Engineer: The target is a SAM-dependent methyltransferase from Alphaproteobacteria, possibly a single domain of it: MADPASFWNERYQREDYLFGTEANDFIRAVTPVAAPGMRAFAPADGEGRNGVHLARLGYEVSSIDASNLAVDKAFALAESAGVTLNARAGDMLEEDWPENHYDLVVVCFMHFMPDDHDVFMGKIRQCLKPGGLLVMENYTVDQIPLTSGGPKKPEMLLTPDRVRADLAAYDIAFMQEIRRHLTEGPRHQGIAATIQVIARKKAQTSVETDGKTGP

The starting minibinder is: MKIEEFLKKKGMSKEELAEAAADYFAERAEDPKKAQEKFQKLIEKLSEEEKQLFFKYLLKFLQAAEEARQEGKEYNYKKSVKKIIKEVEEE

Backbone model:
């Protein structure tokens, strides 16, 4: 299978939701209720479980996924929940995202090879407003021997040091490595090794280096 | 209340969870890595219901501290516990 859309369309060809219909437990617990006009972005949101949660919190929510089948299921989930989700199929590494546009970005178990990861993290930084919030949970390298999901290549997985480097332009308010039981749909069940992050994008001054990580 | 006292307890009240969240931020200001390591042990012992409530408090503190920063004010996490509990209950 040569491309992400074909790979994921094959997995999403099922009646049930591959990752369930409830938001990731960490994202659900920590994302704030929106003030009027706040925008959220959920890249790689798949079948919409996190995007729908954010919409219920009052955000104007955009999402993107490589799989058009996943996007169709995300619309169905949003309709059943009585909310609007601006989901679309697309190649998130190739598209331009609006600059300084979102108050919140959530990332859930989205992994790339290192060069693509750098592009992805750069696009997230670009699209967040100064003071905007990034909330994410991703697998760490300790996931390799576990069977609850995730890529098998260590270079696609995270460490605390990699996260600190990725988030040099942020104040990292919370970061935790954890082993926890996943109950997030058929594919996300069992003990997983993850890293959970809440970070705020710093206000940028043009000549200052923010190479120091957050507190 | 010190994190070590929380680690000895079984079950935590909403007041204790909010106090733990405030302590996390106060300790983070002094030594972020040490604070993260200590509070990782606490989080691992919490029930799922307790974790969700803890994170609701943590997020409220984070938002309040950011609002204070934008106004040029310092934020006192420990003195704000009762206000934060009330705000979460009103959601």
């Amino acid at each position: 299978m040569a491309d992400p859309a074909s790979f994921w369309n094959e997995r999403y060809q099922r009646e049930d939701y591959l990752f369930g219909t409830e938001a990731n437990d960490f994202i659900r617990a920590v994302t704030p209720v929106a003030a009027p006009g706040m925008r959220a972005f959920a890249p790689a949101d798949g079948e919409g479980r996190n995007g729908v949660h954010l919409a219920r919190l009052g955000y104007e929510v955009s999402s993107i996924d490589a799989s058009n089948l996943a996007v169709d299921k995300a619309f169905a989930l949003a309709e059943s929940a009585g909310v609007t989700l601006n989901a679309r199929a697309g190649d998130m590494l190739e598209e331009d995202w609006p600059e300084n546009h979102y108050d919140l970005v959530v990332v859930c178990f989205m992994h790339f090879m290192p060069d693509d990861h750098d592009v992805f993290m750069g696009k997230i930084r670009q699209c967040l407003k100064p003071g905007g919030l990034l909330v994410m949970e991703n697998y760490t390298v300790d996931q390799i021997p576990l069977t609850s999901g995730g890529p098998k290549k260590p270079e696609m997985l995270l460490t605390p040091d990699r996260v600190r480097a990725d988030l040099a332009a942020y104040d990292i308010a919370f970061m935790q490595e954890i082993r926890r039981h996943l109950t997030e749909g058929p594919r996300h069940q069992g003990i997983a090794a993850t890293i959970q992050v809440i970070a705020r994008k710093k206000a940028q001054t043009s000549v200052e280096t923010d190479g120091k990580t957050g507190p | 209340m010190k994190i070590e006292e929380f680690l000895k307890k079984k079950g935590m009240s909403k007041e204790e969870l909010a106090e733990a969240a405030a302590d996390y931020f106060a300790e983070r200001a002094e030594d972020p890595k040490k604070a993260q390591e200590k509070f990782q042990k606490l989080i691992e012992k919490l029930s799922e219901e307790e974790k969700q409530l803890f994170f609701k408090y943590l997020l409220k503190f984070l938002q309040a501290a950011e609002e204070a920063r934008q106004e040029g004010k310092e934020y006192n996490y420990k003195k704000s516990v009762k206000k934060i509990i009330k705000e979460v209950e009103e959601e």

Analyst: All structures and binding outcomes here come from computation, not from experiments.

Engineer: What does L59Q+E66Q do to the binder?

Analyst: It is predicted to be damaging. Binder Leu59 rests against target Val30, Thr31 and Pro32, while binder Glu66 forms a salt bridge with target Arg200. The variant has no reliable pose. Making a nonpolar contact polar and removing a charge could each be responsible.

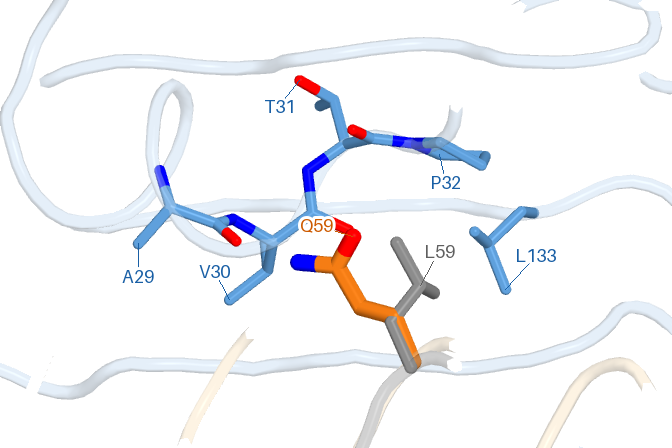
L59Q overlaid on the template's pose near target Val30, Thr31 and Pro32, with the old side chain gray, the new one orange and target residues blue. These views use one predicted model apiece and draw its polar contacts as dashes; some don't hold up in repeat predictions, and the text doesn't count them.

Engineer: And L59M?

Analyst: That replacement is predicted to be tolerated, with no clear gain. Methionine keeps target Val30 and Pro32 and exchanges Thr31 for Ile198, apparently an even trade. The template keeps leucine.

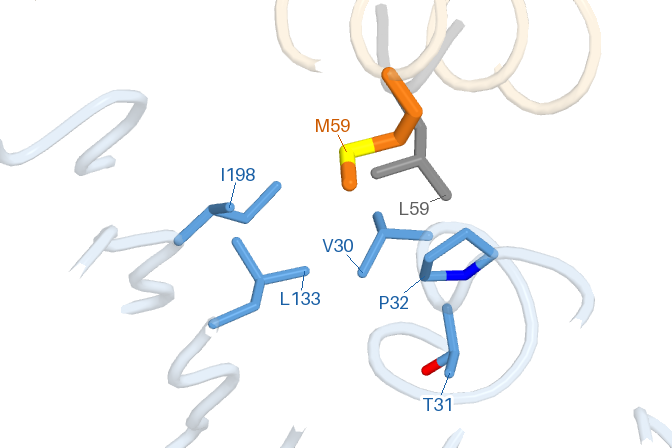
L59M with target Val30, Thr31, Pro32 and Ile198.

Engineer: How does Y24L+L62W fare?

Analyst: By the model, it is less likely to bind, and its placement is uncertain. In the template, binder Tyr24 hydrogen-bonds to the backbone of target Ala173, and binder Leu62 lies against Ala173 and Arg200. Leucine lacks the hydroxyl and tryptophan may be too bulky, but the two effects cannot be separated.

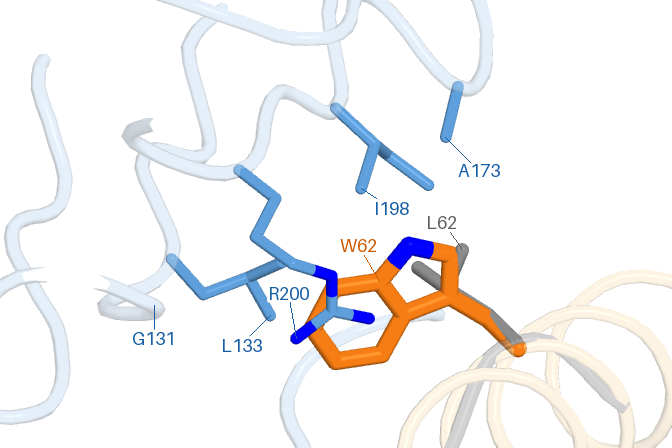
L62W overlaid on the template's pose near target Ala173, Ile198 and Arg200.

Engineer: What about R28F+P32R?

Analyst: The pair is predicted to destabilize the complex, leaving no dependable pose. Binder Arg28 donates a hydrogen bond to the backbone of target Ile172, which a phenylalanine side chain cannot do. Binder Pro32 has no consistent target contact, though replacing it could alter its own helix.

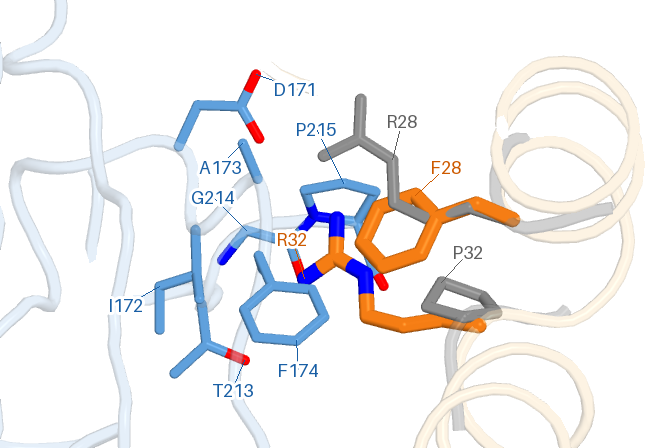
R28F+P32R overlaid on the template's pose near target Asp171, Ile172 and Ala173.

Engineer: What happens with Y24F?

Analyst: It is predicted to be damaging, and the model cannot settle on a pose. Only the hydroxyl is removed, which suggests that its hydrogen bond to the backbone of target Ala173 helps position the binder.

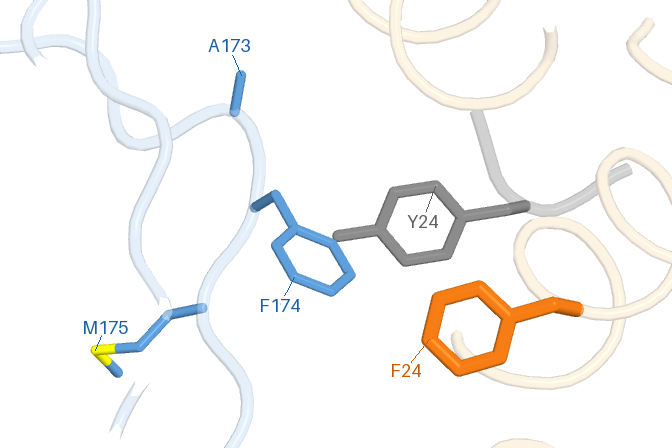
Y24F with target Ala173, Phe174 and Met175.

Engineer: And Q52D, in the binder's fourth helix?

Analyst: This variant is less likely to bind, by the model, and has no trustworthy placement. Binder Gln52 makes no lasting target contact, so the contacts don't explain it. Aspartate's poor fit in helices is one possibility.

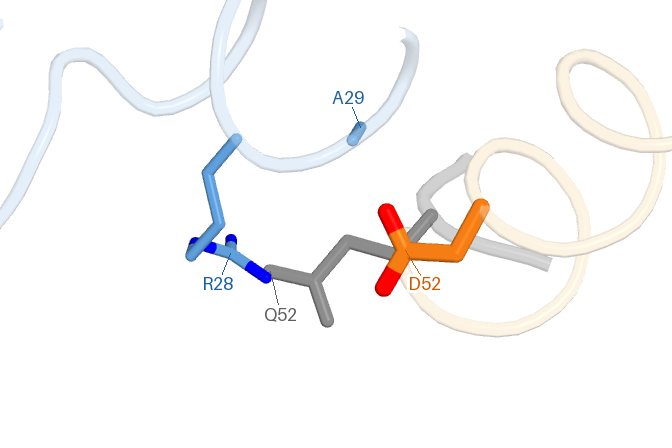
Q52D with target Arg28 and Ala29.

Engineer: What does F39M+E48R do?

Analyst: It is predicted to be strongly advantageous and becomes the template. Neither original residue touches the target consistently. Now binder Met39, in the third helix, meets target Phe174, while binder Arg48 sits near the like-charged target Arg28. Binder Gln52 gains contact with Ala29, and binder Gln40 loses its hydrogen bond to the Glu177 backbone. Flexible methionine may fit the aromatic ring well, but neither replacement can be credited alone.

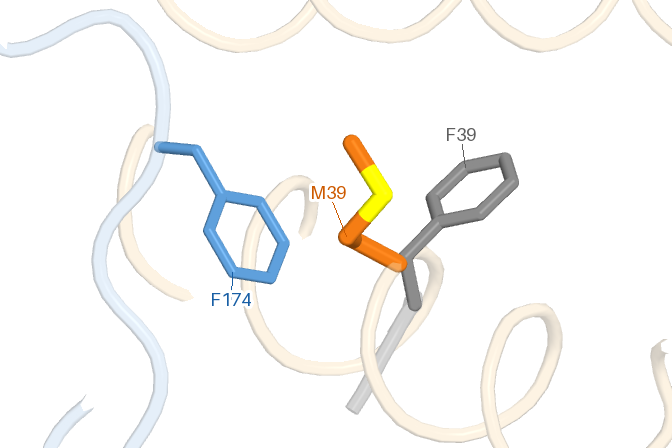
F39M with target Phe174.

Engineer: From there, R48K+Q52K?

Analyst: The pair is predicted to be tolerated, and the template stays. Binder Lys48 is still near target Arg28, and binder Lys52 lies against Ala29 as glutamine does, so little changes at the interface.

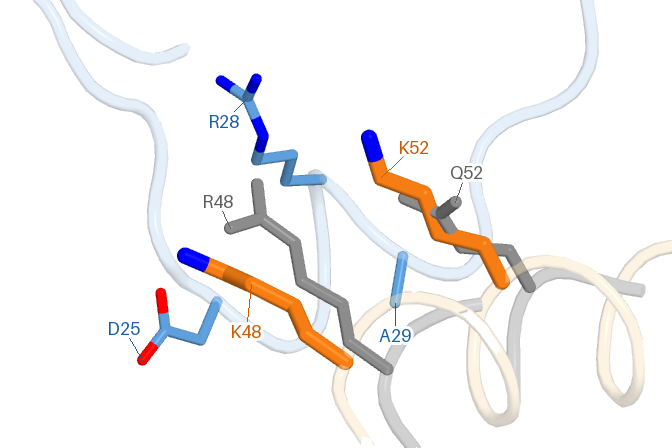
R48K+Q52K with target Asp25, Arg28 and Ala29.

Engineer: How about Q36N?

Analyst: It is predicted to destabilize the complex. Binder Gln36 hydrogen-bonds to the backbone of target Met175, whereas asparagine only grazes that residue. It offers the same amide but is one carbon shorter, probably too short to reach.

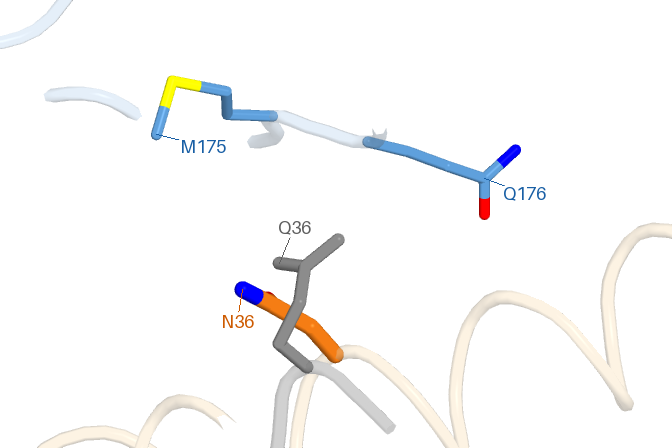
Q36N with target Met175 and Gln176.

Engineer: What does L59Y give?

Analyst: A variant far less likely to bind, by the model. In this template, binder Leu59 nestles against target Pro32 and Leu133. With tyrosine no convincing pose emerges, perhaps because a rigid ring with a polar tip fits this nonpolar patch poorly.

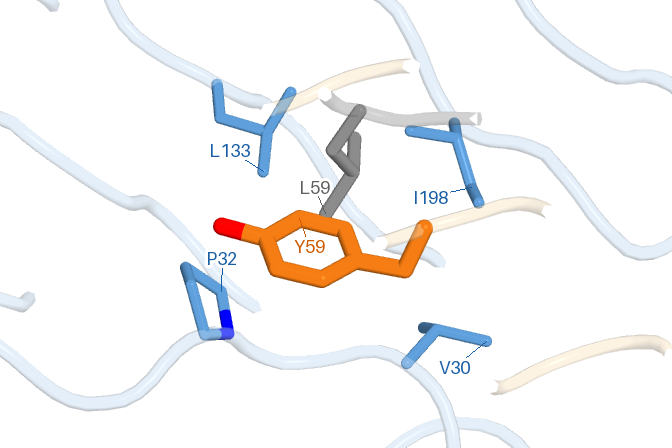
L59Y with target Val30, Pro32, Leu133 and Ile198.

Engineer: And L59M on the present template?

Analyst: Here it is predicted to stabilize the complex, and it is carried forward. Its contacts shift from target Pro32 and Leu133 to Val30 and Ile198. Binder Gln36 and Gln40 gain backbone hydrogen bonds with target Gln176, which binder Met39 also touches, while binder Gln52 leaves Ala29. The same replacement was neutral earlier, so its value seems to depend on how the rest of the binder sits.

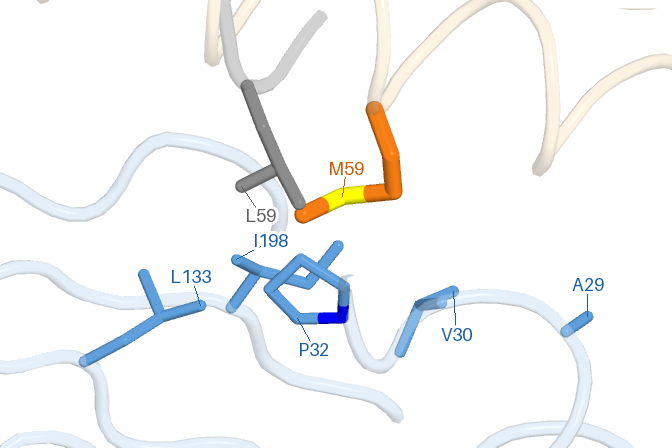
L59M with target Val30, Pro32, Leu133 and Ile198.

Engineer: What about R48K by itself?

Analyst: It is predicted to be neutral, so arginine stays. Binder Arg48 now has a salt bridge to target Asp25, though it remains near target Arg28. Lysine holds no regular contact, and the three new Gln176 contacts vanish, while binder Gln36 settles against Met175. Losing an attraction and a repulsion together may roughly cancel.

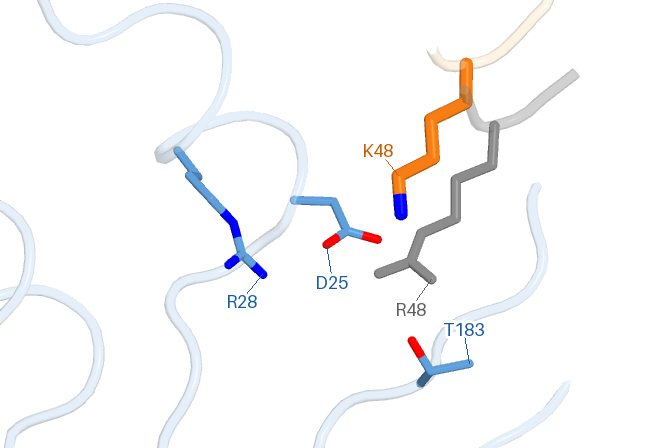
R48K with target Asp25 and Arg28.

Engineer: How does K56W come out?

Analyst: It is predicted to be damaging. Lysine and tryptophan both just brush target Ala29, so the large ring adds no packing. Binder Gln36 and Met39 lose contacts with target Gln176, and binder Gln40 loses a hydrogen bond to the Glu177 backbone. The binder may shift, but the local contacts don't show why.

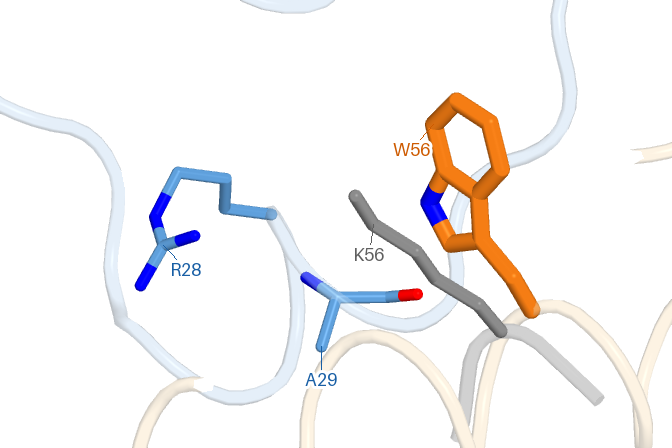
K56W with target Arg28 and Ala29.

Engineer: And K51E?

Analyst: The model makes it much less likely to bind. Binder Lys51 only skims target Ile178 and Arg180, and glutamate keeps no stable contact. Binder Gln40 also loses its backbone hydrogen bond with Gln176 and its packing against Glu177. These changes hardly explain so large a drop. The reversed charge might disturb the binder's own helices.

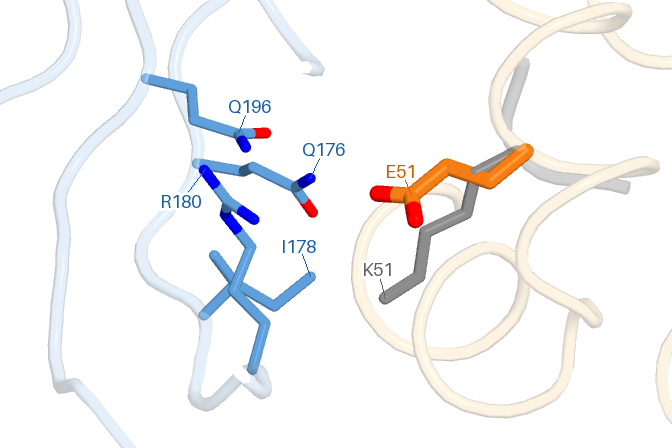
K51E with target Gln176, Ile178 and Arg180.

Engineer: What does E66G do?

Analyst: It is predicted to destabilize the complex severely, with no credible pose. Binder Glu66 both lies along target Arg200 and pairs with its charge. Glycine can do neither, and may also loosen the fourth helix.

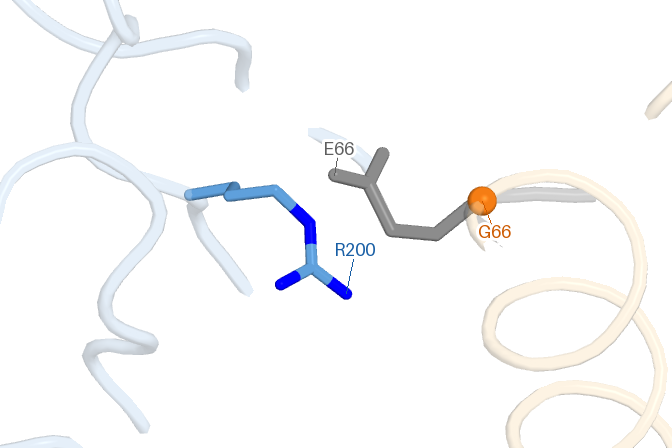
E66G overlaid on the template's pose near target Arg200.

Engineer: How about L58K?

Analyst: That is predicted to be highly damaging, and the binder cannot be placed with confidence. Binder Leu58 leans on target Phe174. Lysine would bring a charge into that hydrophobic contact, probably at a steep cost in lost hydration.

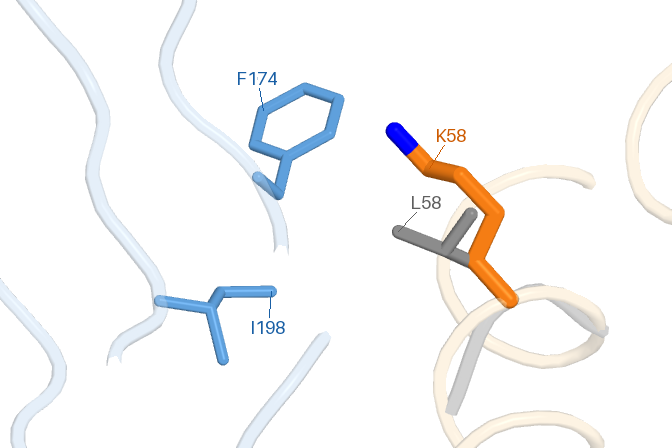
L58K overlaid on the template's pose near target Phe174 and Ile198.

Engineer: And Q36Y+M59A?

Analyst: By the model, this variant is far less likely to bind. Binder Tyr36 lies against target Met175 and Gln176 and hydrogen-bonds to the Glu177 backbone, replacing glutamine's bonds to Met175 and Gln176. Binder Ala59 keeps Val30 but no longer reaches Ile198. Binder Met39 and Gln40 lose Gln176 contacts too. Either replacement could be responsible.

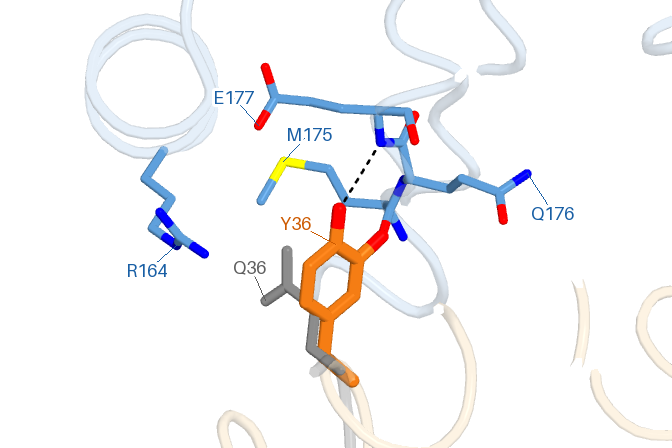
Q36Y with target Met175, Gln176 and Glu177.

Engineer: What happens with L58F?

Analyst: It is predicted to stabilize the complex greatly and becomes the template. Binder Phe58 keeps target Phe174 and also reaches Ile198. The larger nonpolar side chain probably fills this site better, outweighing binder Gln40's lost backbone bond with Gln176 and packing against Glu177.

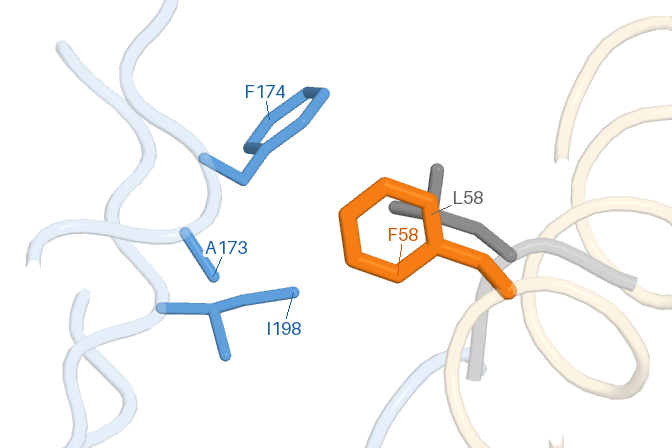
L58F with target Ala173, Phe174 and Ile198.

Engineer: Which design is best overall?

Analyst: The one carrying F39M+E48R+L58F+L59M, which has a confidently modelled interface and is predicted to bind far better than the start: MKIEEFLKKKGMSKEELAEAAADYFAERAEDPKKAQEKMQKLIEKLSREEKQLFFKYFMKFLQAAEEARQEGKEYNYKKSVKKIIKEVEEE

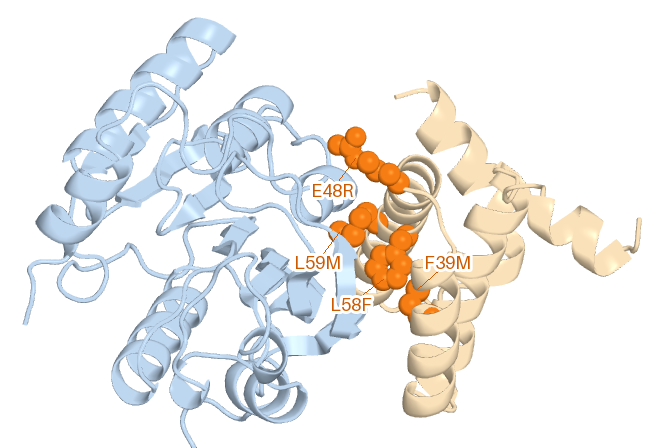
The whole final complex, with the target pale blue, the binder pale orange and side chains that differ from the start as orange spheres.

Engineer: So what does this target want from a binder?

Analyst: The predictions favor a hydrophobic center covering target Phe26, Ala29, Val30, Phe174 and Ile198. Binder Met39, Ile43, Phe55 and Phe58 surround Phe174, with Phe55 also covering the first three of those residues. Binder Met59 spans Val30 and Ile198, and Leu62 rests on Ala173. Position 58 does best with an aromatic ring, and 59 with a flexible nonpolar chain.

Around that center, they favor side chains able to reach the target's backbone: binder Tyr24 to Ala173, Arg28 to Ile172, and Gln36 to Met175. Binder Glu66 pairs with target Arg200, and binder Arg28 with Asp171. Binder Arg48 pairs with Asp25, though lysine there is tolerated.

They disfavor removing the hydroxyl at binder position 24, shortening 36, and placing lysine at 58, tyrosine at 59 or glycine at 66. Glutamate at 51, aspartate at 52 and tryptophan at 56 are also predicted to hurt, even though those positions have little contact with the target.